# Reading a nanobody interface, swap by swap

The target is an unannotated protein from Actinomycetes, and the sequence here may be just one domain of it. The binding site is mostly helical, mixing greasy and charged side chains, with strand and loop residues alongside.

Target sequence: MHQTSQDLPPQVGVVVAYSGADDETARSVAMHISFADPLYLAREDVPADEVEKERQIVTEITRQEGKPEAQIDKIVEGRLSAFYKQVALLEQDYARDDKQKVSKVLSDAGLKVSGFARFKVGA

The binder is a 126-residue nanobody whose recognition loops are called CDR1, CDR2 and CDR3.

Starting nanobody: QVQLQESGGGLVMTGGSLRLSCAVSGRSVGRLRVAWFRQAPGKEREFVSGMYFLSGETYSADSVKDRFTISRDKTKNTVYLQMNSLKPEDTAVYYCAAIRYPFFGAILEPRGMDYWGQGTQVTVSS

The two are predicted to dock like this:
């Protein structure tokens, strides 16, 4: 298992734990993490109570947009997909090329990420 | 710490267009939900349009959804509000606001936002 560390302005450090040989791609993914600030690796890692809180929020938004009541549940489930893309690394669009998922970038490079940490430097 | 700075307000004729910009700086901008609010004289701040900055998913108040479009440029860390077909009732101070996940609030309400810009005046004349 390999790790990489990236310091970026403002002072943010990223460490990625991964297997595979493509260290340059791993470093680029660390830069993505610094920008995108995911909280979780996979969607399965998101706590159920946070998913439910988000569901309630997007349900309220969808009603406020005047969407038909019969369509709300389907619209809400679709919007939960966007929430996972916000917070889970493997669901995110890649910051360098948003036509690719981070998960595909990793698989194409022969990399498997087992974890990461993002932290403030100097506090 | 997140800083927001609005620009692009001004005086415009009924039926005209303006584009507001909100420059976003600071840490963790990728996890932001960014929203525009507006406050007409004597009224409460009201939600106009918002988005997840990273995914690009957008939400808009029913009253403006056909005329206003929120967007962003990830390379410039900037959120935009394109306002078309402006009416005198759109006259207000427009505020850019943001909240960072996981701190959830009522994102359609001002009290759900953690960060605010100083506002930019939009005046729509007859």
């Amino acid at each position: 298992m390999h790790q990489t560390s990236q310091d970026l302005p403002p002072q943010v450090g990223v460490v990625v734990a991964y297997s595979g040989a493509d260290d340059e791609t791993a470093r680029s993914v660390a830069m993505h993490i610094s920008f995108a600030d995911p909280l979780y690796l996979a969607r399965e890692d998101v706590p159920a109570d946070e998913v439910e809180k988000e569901r309630q929020i997007v349900t309220e938004i969808t009603r406020q947009e005047g969407k038909p009541e019969a369509q709300i549940d389907k619209i809400v489930e679709g919007r939960l997909s966007a929430f996972y893309k916000q917070v889970a690394l493997l669901e995110q669009d890649y910051a360098r090329d948003d036509k690719q998922k981070v998960s595909k970038v990793l698989s194409d490079a022969g990399l498997k990420v087992s974890g990461f940490a993002r932290f403030k430097v100097g506090a | 710490q997140v800083q927001l700075q609005e620009s692009g307000g001004g005086l415009v004729m009924t039926g005209g267009s303006l584009r507001l910009s909100c420059a976003v700086s600071g840490r963790s901008v990728g996890r932001l939900r960014v929203a525009w609010f507006r406050q007409a004289p004597g009224k409460e701040r009201e939600f106009v349009s918002g988005m997840y900055f990273l995914s690009g998913e957008t939400y808009s108040a029913d009253s403006v959804k056909d005329r206003f479009t929120i967007s962003r440029d990830k390379t410039k860390n900037t959120v935009y509000l394109q306002m078309n077909s402006l009416k005198p009732e759109d006259t207000a101070v427009y505020y850019c606001a943001a909240i960072r996940y996981p701190f959830f609030g009522a994102i359609l309400e001002p009290r759900g936002m953690d960060y605010w810009g100083q506002g930019t005046q939009v005046t729509v004349s007859s």

Every structure and binding verdict here comes from computation, not experiment. Residues are numbered sequentially along each chain, without an antibody numbering scheme. At each step, a script makes one or two swaps in the template, meaning the best nanobody so far.

## CDR1 and CDR2

Problem: Step 1 makes L32->E in CDR1 and L54->Y in CDR2. L32 only grazes the target's Q86, while L54 rests against target F35, A36 and Q92. What do a new charge and a larger ring do?

Solution: The variant is a far poorer predicted binder, and the template stays. No reliable pose emerges. Tyrosine may crowd its niche, or glutamate may unsettle CDR1, but the two effects cannot be separated.

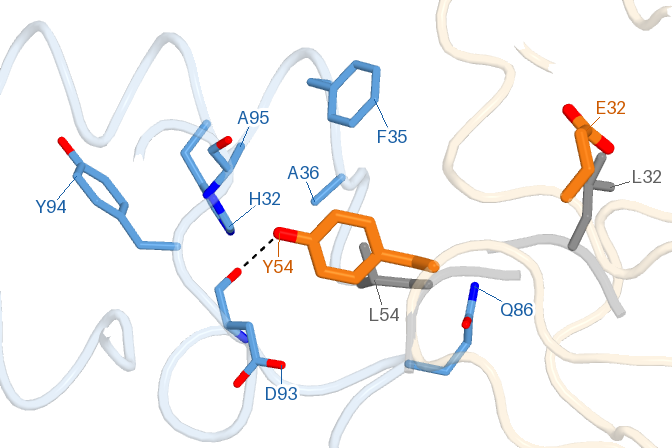
L54->Y and L32->E near target F35, A36 and Q86, with old side chains in gray, new ones in orange and target residues in blue. Each close-up shows one of several predicted models, with close polar atoms joined by dashes; only those that persist from model to model count as bonds in the text.

Problem: S28 in CDR1 hydrogen-bonds to the target's D37 and R118. How does S28->L fare in step 2?

Solution: The calculation strongly disfavors it, so serine remains. The complex has no dependable pose. Leucine is larger and lacks a hydroxyl, probably an awkward fit beside charged residues.

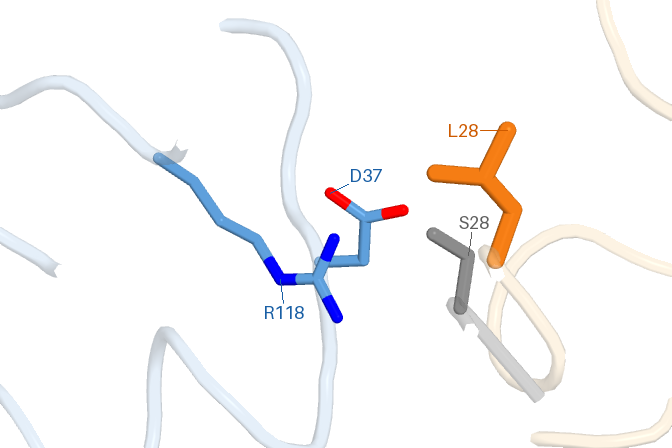
S28->L beside target D37 and R118.

Problem: Step 3 pairs Y52->L with T58->K in CDR2. Y52 hydrogen-bonds to target E54 and lies against A82, F83 and Q86, while T58 just brushes target E65 and R79. What happens to the complex?

Solution: The modelled interaction gets stronger, and both swaps enter the template. L52 keeps only the Q86 contact, K58 makes a backbone hydrogen bond to target R79, and the binder's E57 now packs against that arginine too. A smaller residue at 52 may let the loop settle closer, though neither swap can claim the credit alone.

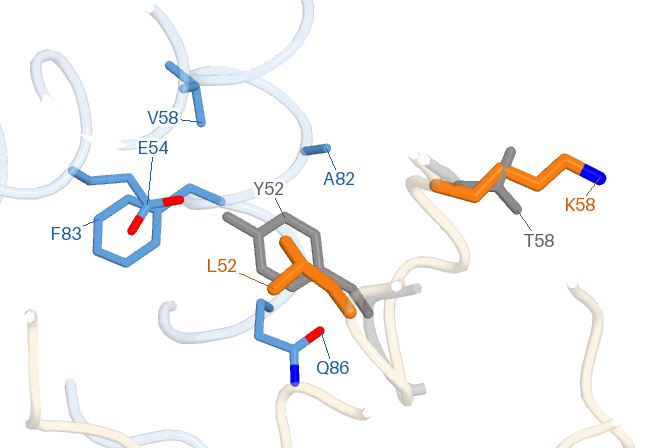
Y52->L and T58->K with target E54, V58, A82, F83 and Q86.

## CDR3 and the contacts on either side

Problem: I99 in CDR3 has no lasting contact with the target. Does I99->G, in step 4, make a difference?

Solution: It is predicted to destabilize the complex severely and is dropped. The binder can no longer be placed with confidence. Target contacts do not explain this, but isoleucine may brace CDR3 from within, where glycine would leave a gap and loosen the backbone.

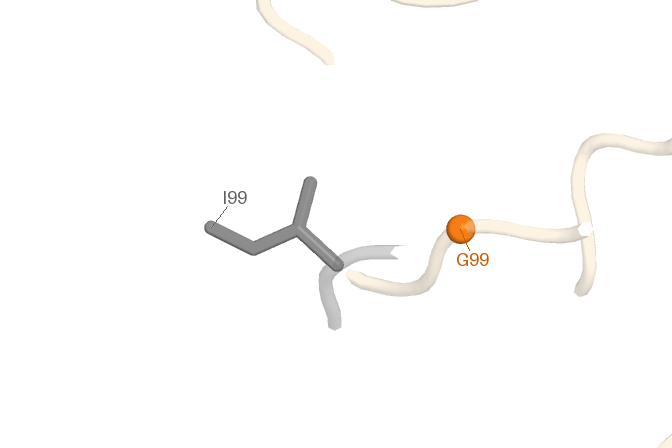
I99->G, with no target residue close enough to draw.

Problem: Step 5 combines Y59->Q in CDR2 with F104->E in CDR3. Y59 leans on target I61, and F104 lies along target E50, K53, E54 and I57. Can polar side chains do these jobs?

Solution: The pair underperforms badly in silico, leaving the template unchanged. There is no trustworthy pose. Both swaps strip aromatic cover from a target isoleucine, and the new glutamate could be repelled by target E50 and E54, so either may be responsible.

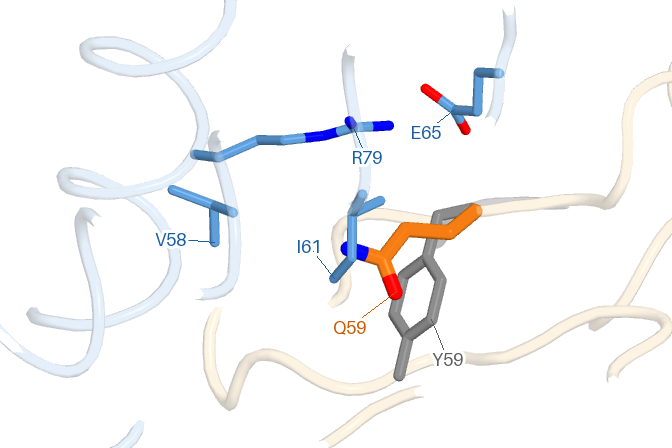
Y59->Q, overlaid on the template's pose, near target V58, I61, E65 and R79.

Problem: Step 6 makes G30->K and R31->L in CDR1. G30 has a backbone hydrogen bond to target Q86, while R31 rests on target D37 and L39 and forms a salt bridge with D37. What if the positive charge moves one position along?

Solution: The modelled interaction gets much weaker, and neither swap is kept. No convincing pose is found. Leucine cannot make the salt bridge, and lysine may not fit where glycine sat, but their shares of the loss are unknown.

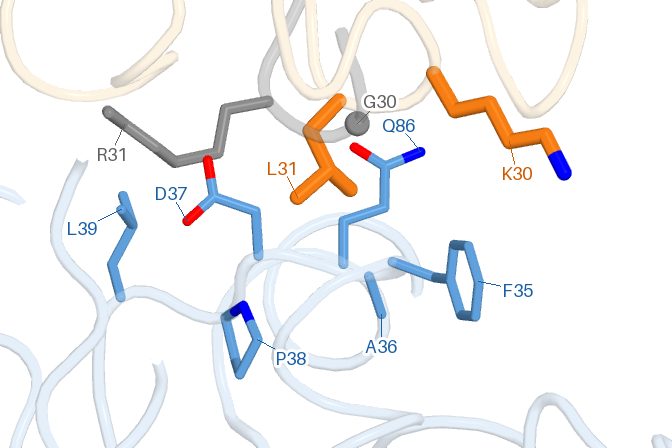
G30->K and R31->L near target F35, D37, L39 and Q86.

Problem: Step 7 makes R31->Y alone. Can a ring with a hydroxyl replace arginine against target D37 and L39?

Solution: This is a much poorer predicted binder, again without a reliable pose, so R31 stays. Tyrosine can pack and hydrogen-bond, but like leucine it is uncharged. The pairing with target D37 is probably what both are missing.

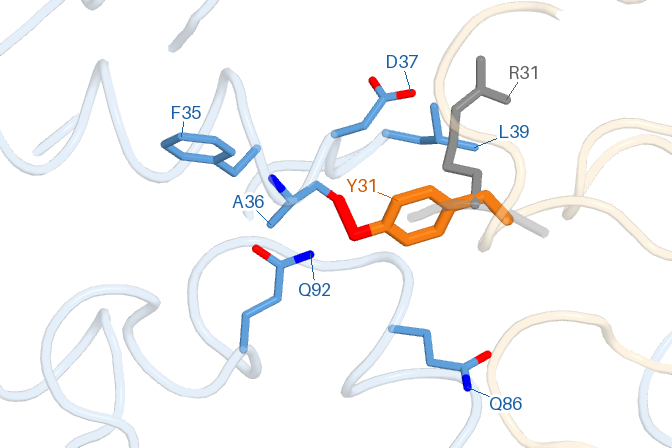
R31->Y near target A36, D37, L39 and Q86.

## Along the target's helices

Problem: Step 8 brings I107->L and M113->Y to CDR3. I107 sits against target I57 and I61, while M113 makes no consistent target contact. How does the reshaped loop do?

Solution: The calculation disfavors it, and the template holds. L107 touches the same isoleucines and Y113 has no steady partner, so the contacts offer no explanation. Either swap could subtly alter the loop's shape.

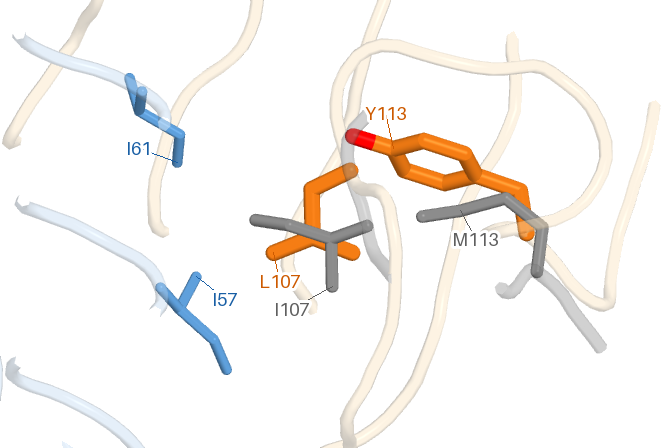
I107->L and M113->Y, shown with target I57 and I61.

Problem: E57 in CDR2 forms a salt bridge with target R79 and packs against both R79 and A82. What does the shorter acid of E57->D do in step 9?

Solution: It is predicted to destabilize the complex, so glutamate is retained. D57 keeps the salt bridge and the A82 contact but stops packing against R79. Elsewhere, binder S28 gains a hydrogen bond to target R118, and binder L108 loses target I61. Reach seems to matter here as well as charge.

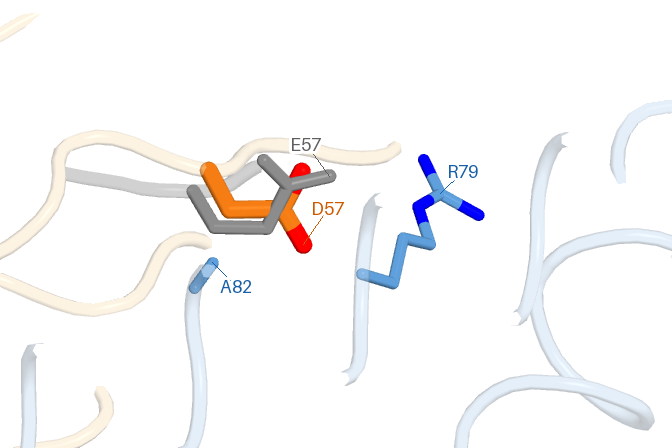
E57->D beside target R79 and A82.

## The strand edge and the surface around target Q86

Problem: R27 in CDR1 touches target K120, putting like charges close together. What follows from R27->Q in step 10?

Solution: Predicted binding is essentially unchanged, and the template keeps R27. Glutamine still touches K120, without the charge conflict. Perhaps water screens the repulsion enough that it costs little.

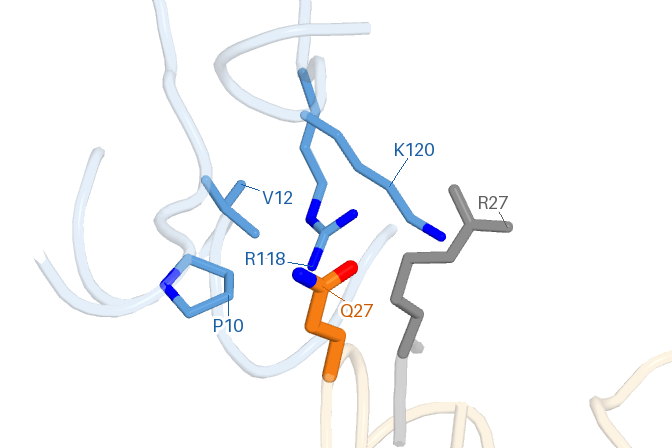
R27->Q among target P10, V12, R118 and K120.

Problem: L54 in CDR2 now nestles against target A36, Q86 and Q92, with a backbone hydrogen bond to Q86. How is L54->H received in step 11?

Solution: The calculation disfavors it heavily, and leucine stays. The pose becomes uncertain. Together with the tyrosine in step 1, this suggests the niche suits a branched, greasy side chain more than a flat ring with a polar group.

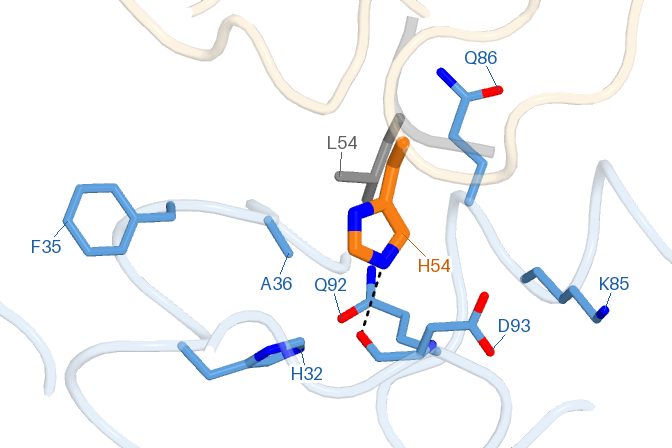
L54->H near target F35, A36, Q86 and Q92.

Problem: Y101 in CDR3 lies against target L39 and F83. Step 12 removes its hydroxyl with Y101->F. Which ring does this surface prefer?

Solution: Phenylalanine outperforms tyrosine in silico and joins the template. F101 contacts target F83, Q86 and V87, and binder S28 picks up a hydrogen bond to target R118. With no hydroxyl to bury, the ring can probably settle more easily into this largely nonpolar patch.

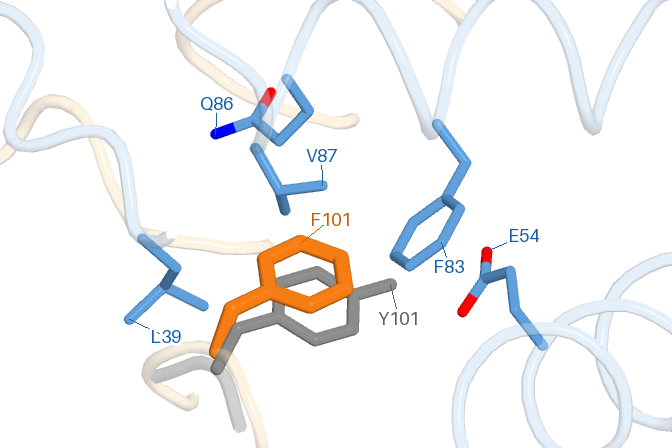
Y101->F among target L39, E54, F83, Q86 and V87.

Problem: S28 in CDR1 now hydrogen-bonds to target D37 and R118 and also packs against D37. Step 13 tries S28->Y. Can a hydroxyl on a ring serve the same purpose?

Solution: The modelled interaction weakens sharply, and the swap is discarded. Y28 loses serine's partners and touches target K120 instead, while binder F104 loses contact with target E54. Since leucine also fares badly here, bulk is the likely common problem.

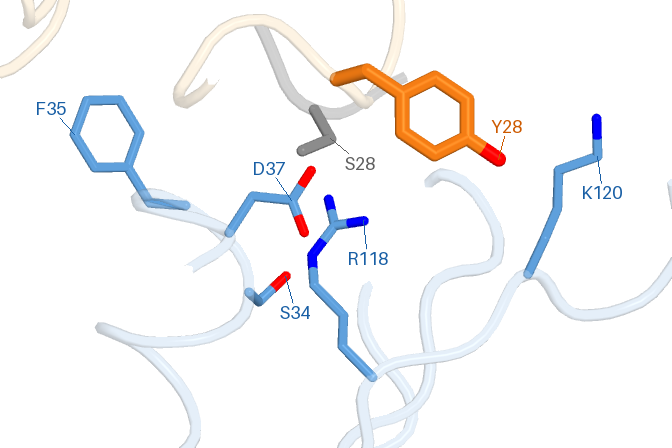
S28->Y near target D37, R118 and K120.

## CDR3 and CDR2 on the helical face

Problem: I107 in CDR3 rests on target I57 and I61. What does trimming one carbon with I107->V do in step 14?

Solution: The result is a better predicted binder and becomes the template. V107 touches only I57, and binder S28 loses its hydrogen bond to target R118, so the contacts do not account for the gain. Valine keeps isoleucine's branching near the backbone and may simply fit with less strain.

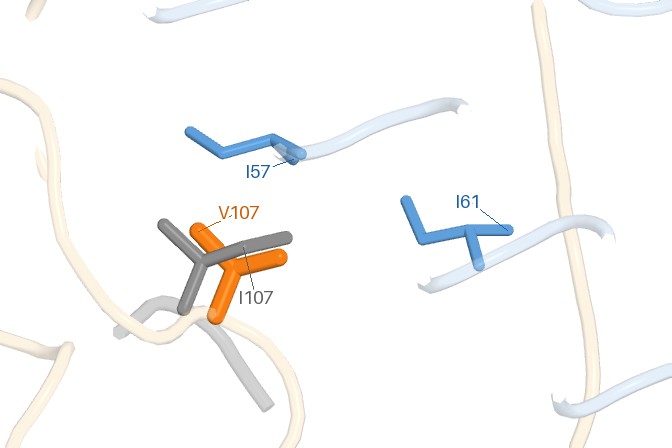
I107->V beside target I57 and I61.

Problem: L108 in CDR3 lies against target I61 and Q64. How does the long, charged side chain of L108->R do in step 15?

Solution: The calculation rates the two about equally, so L108 remains. R108 keeps Q64 but loses I61. Meanwhile binder V107 picks up that I61 contact and binder L54 gains packing against target Q86, which may offset the loss.

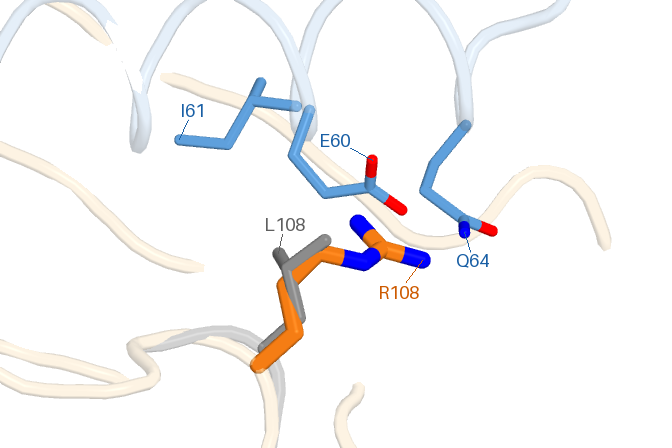
L108->R near target E60, I61 and Q64.

Problem: S55 in CDR2 sits against target A82 and K85 and has a backbone hydrogen bond to Q86. What happens when S55->A removes its hydroxyl in step 16?

Solution: The variant underperforms by a wide margin in silico, and serine is kept. No dependable pose remains. Alanine could still make a backbone bond, so the contacts leave this unexplained. The hydroxyl may help hold the CDR2 turn in shape.

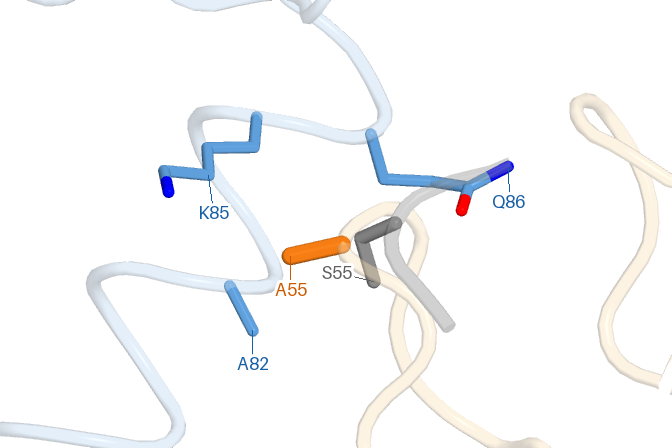
S55->A, overlaid on the template's pose, beside target A82, K85 and Q86.

## What this target wants

The best design is the template from step 14, carrying Y52->L, T58->K, Y101->F and I107->V. It is a far better predicted binder than the starting nanobody, and its interface is modelled with confidence.

Final nanobody: QVQLQESGGGLVMTGGSLRLSCAVSGRSVGRLRVAWFRQAPGKEREFVSGMLFLSGEKYSADSVKDRFTISRDKTKNTVYLQMNSLKPEDTAVYYCAAIRFPFFGAVLEPRGMDYWGQGTQVTVSS

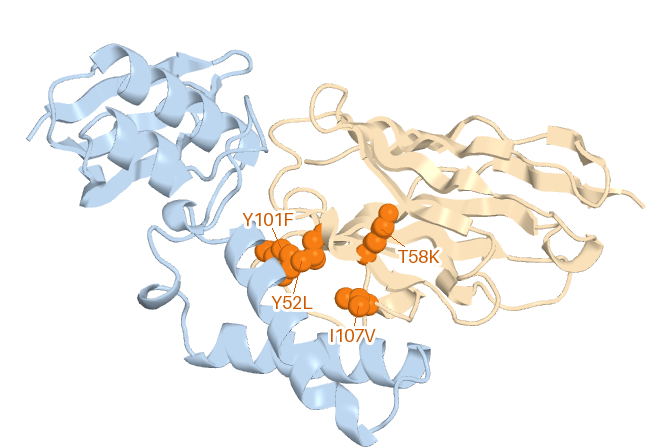
The final complex, with the target in pale blue, the binder in pale orange and side chains that differ from the start as orange spheres.

The predictions favor nonpolar cover for the target's helices. That means binder F101 on target F83 and V87, a compact V107 on target I57, and L54 against target F35 and A36. Binder F104 and Y59 cover target I57 and I61, though they are only tested together, as are the favored L52 and K58.

Around that packing, the calculation prefers arginine at binder position 31 for target D37 and a full-length glutamate at 57 for target R79. Target Q86 is a hub for backbone hydrogen bonds from binder G30, L54 and S55. Binder R33 and K74 form salt bridges with target E54 and D98, but neither is tested.

The swaps the predictions argue against are bulk at binder position 28, uncharged residues at 31, polar rings at 54, alanine at 55 and glycine at 99, even though I99 has no steady target contact. Positions 27 and 108 look more forgiving, each accepting the one alternative tried with little predicted change.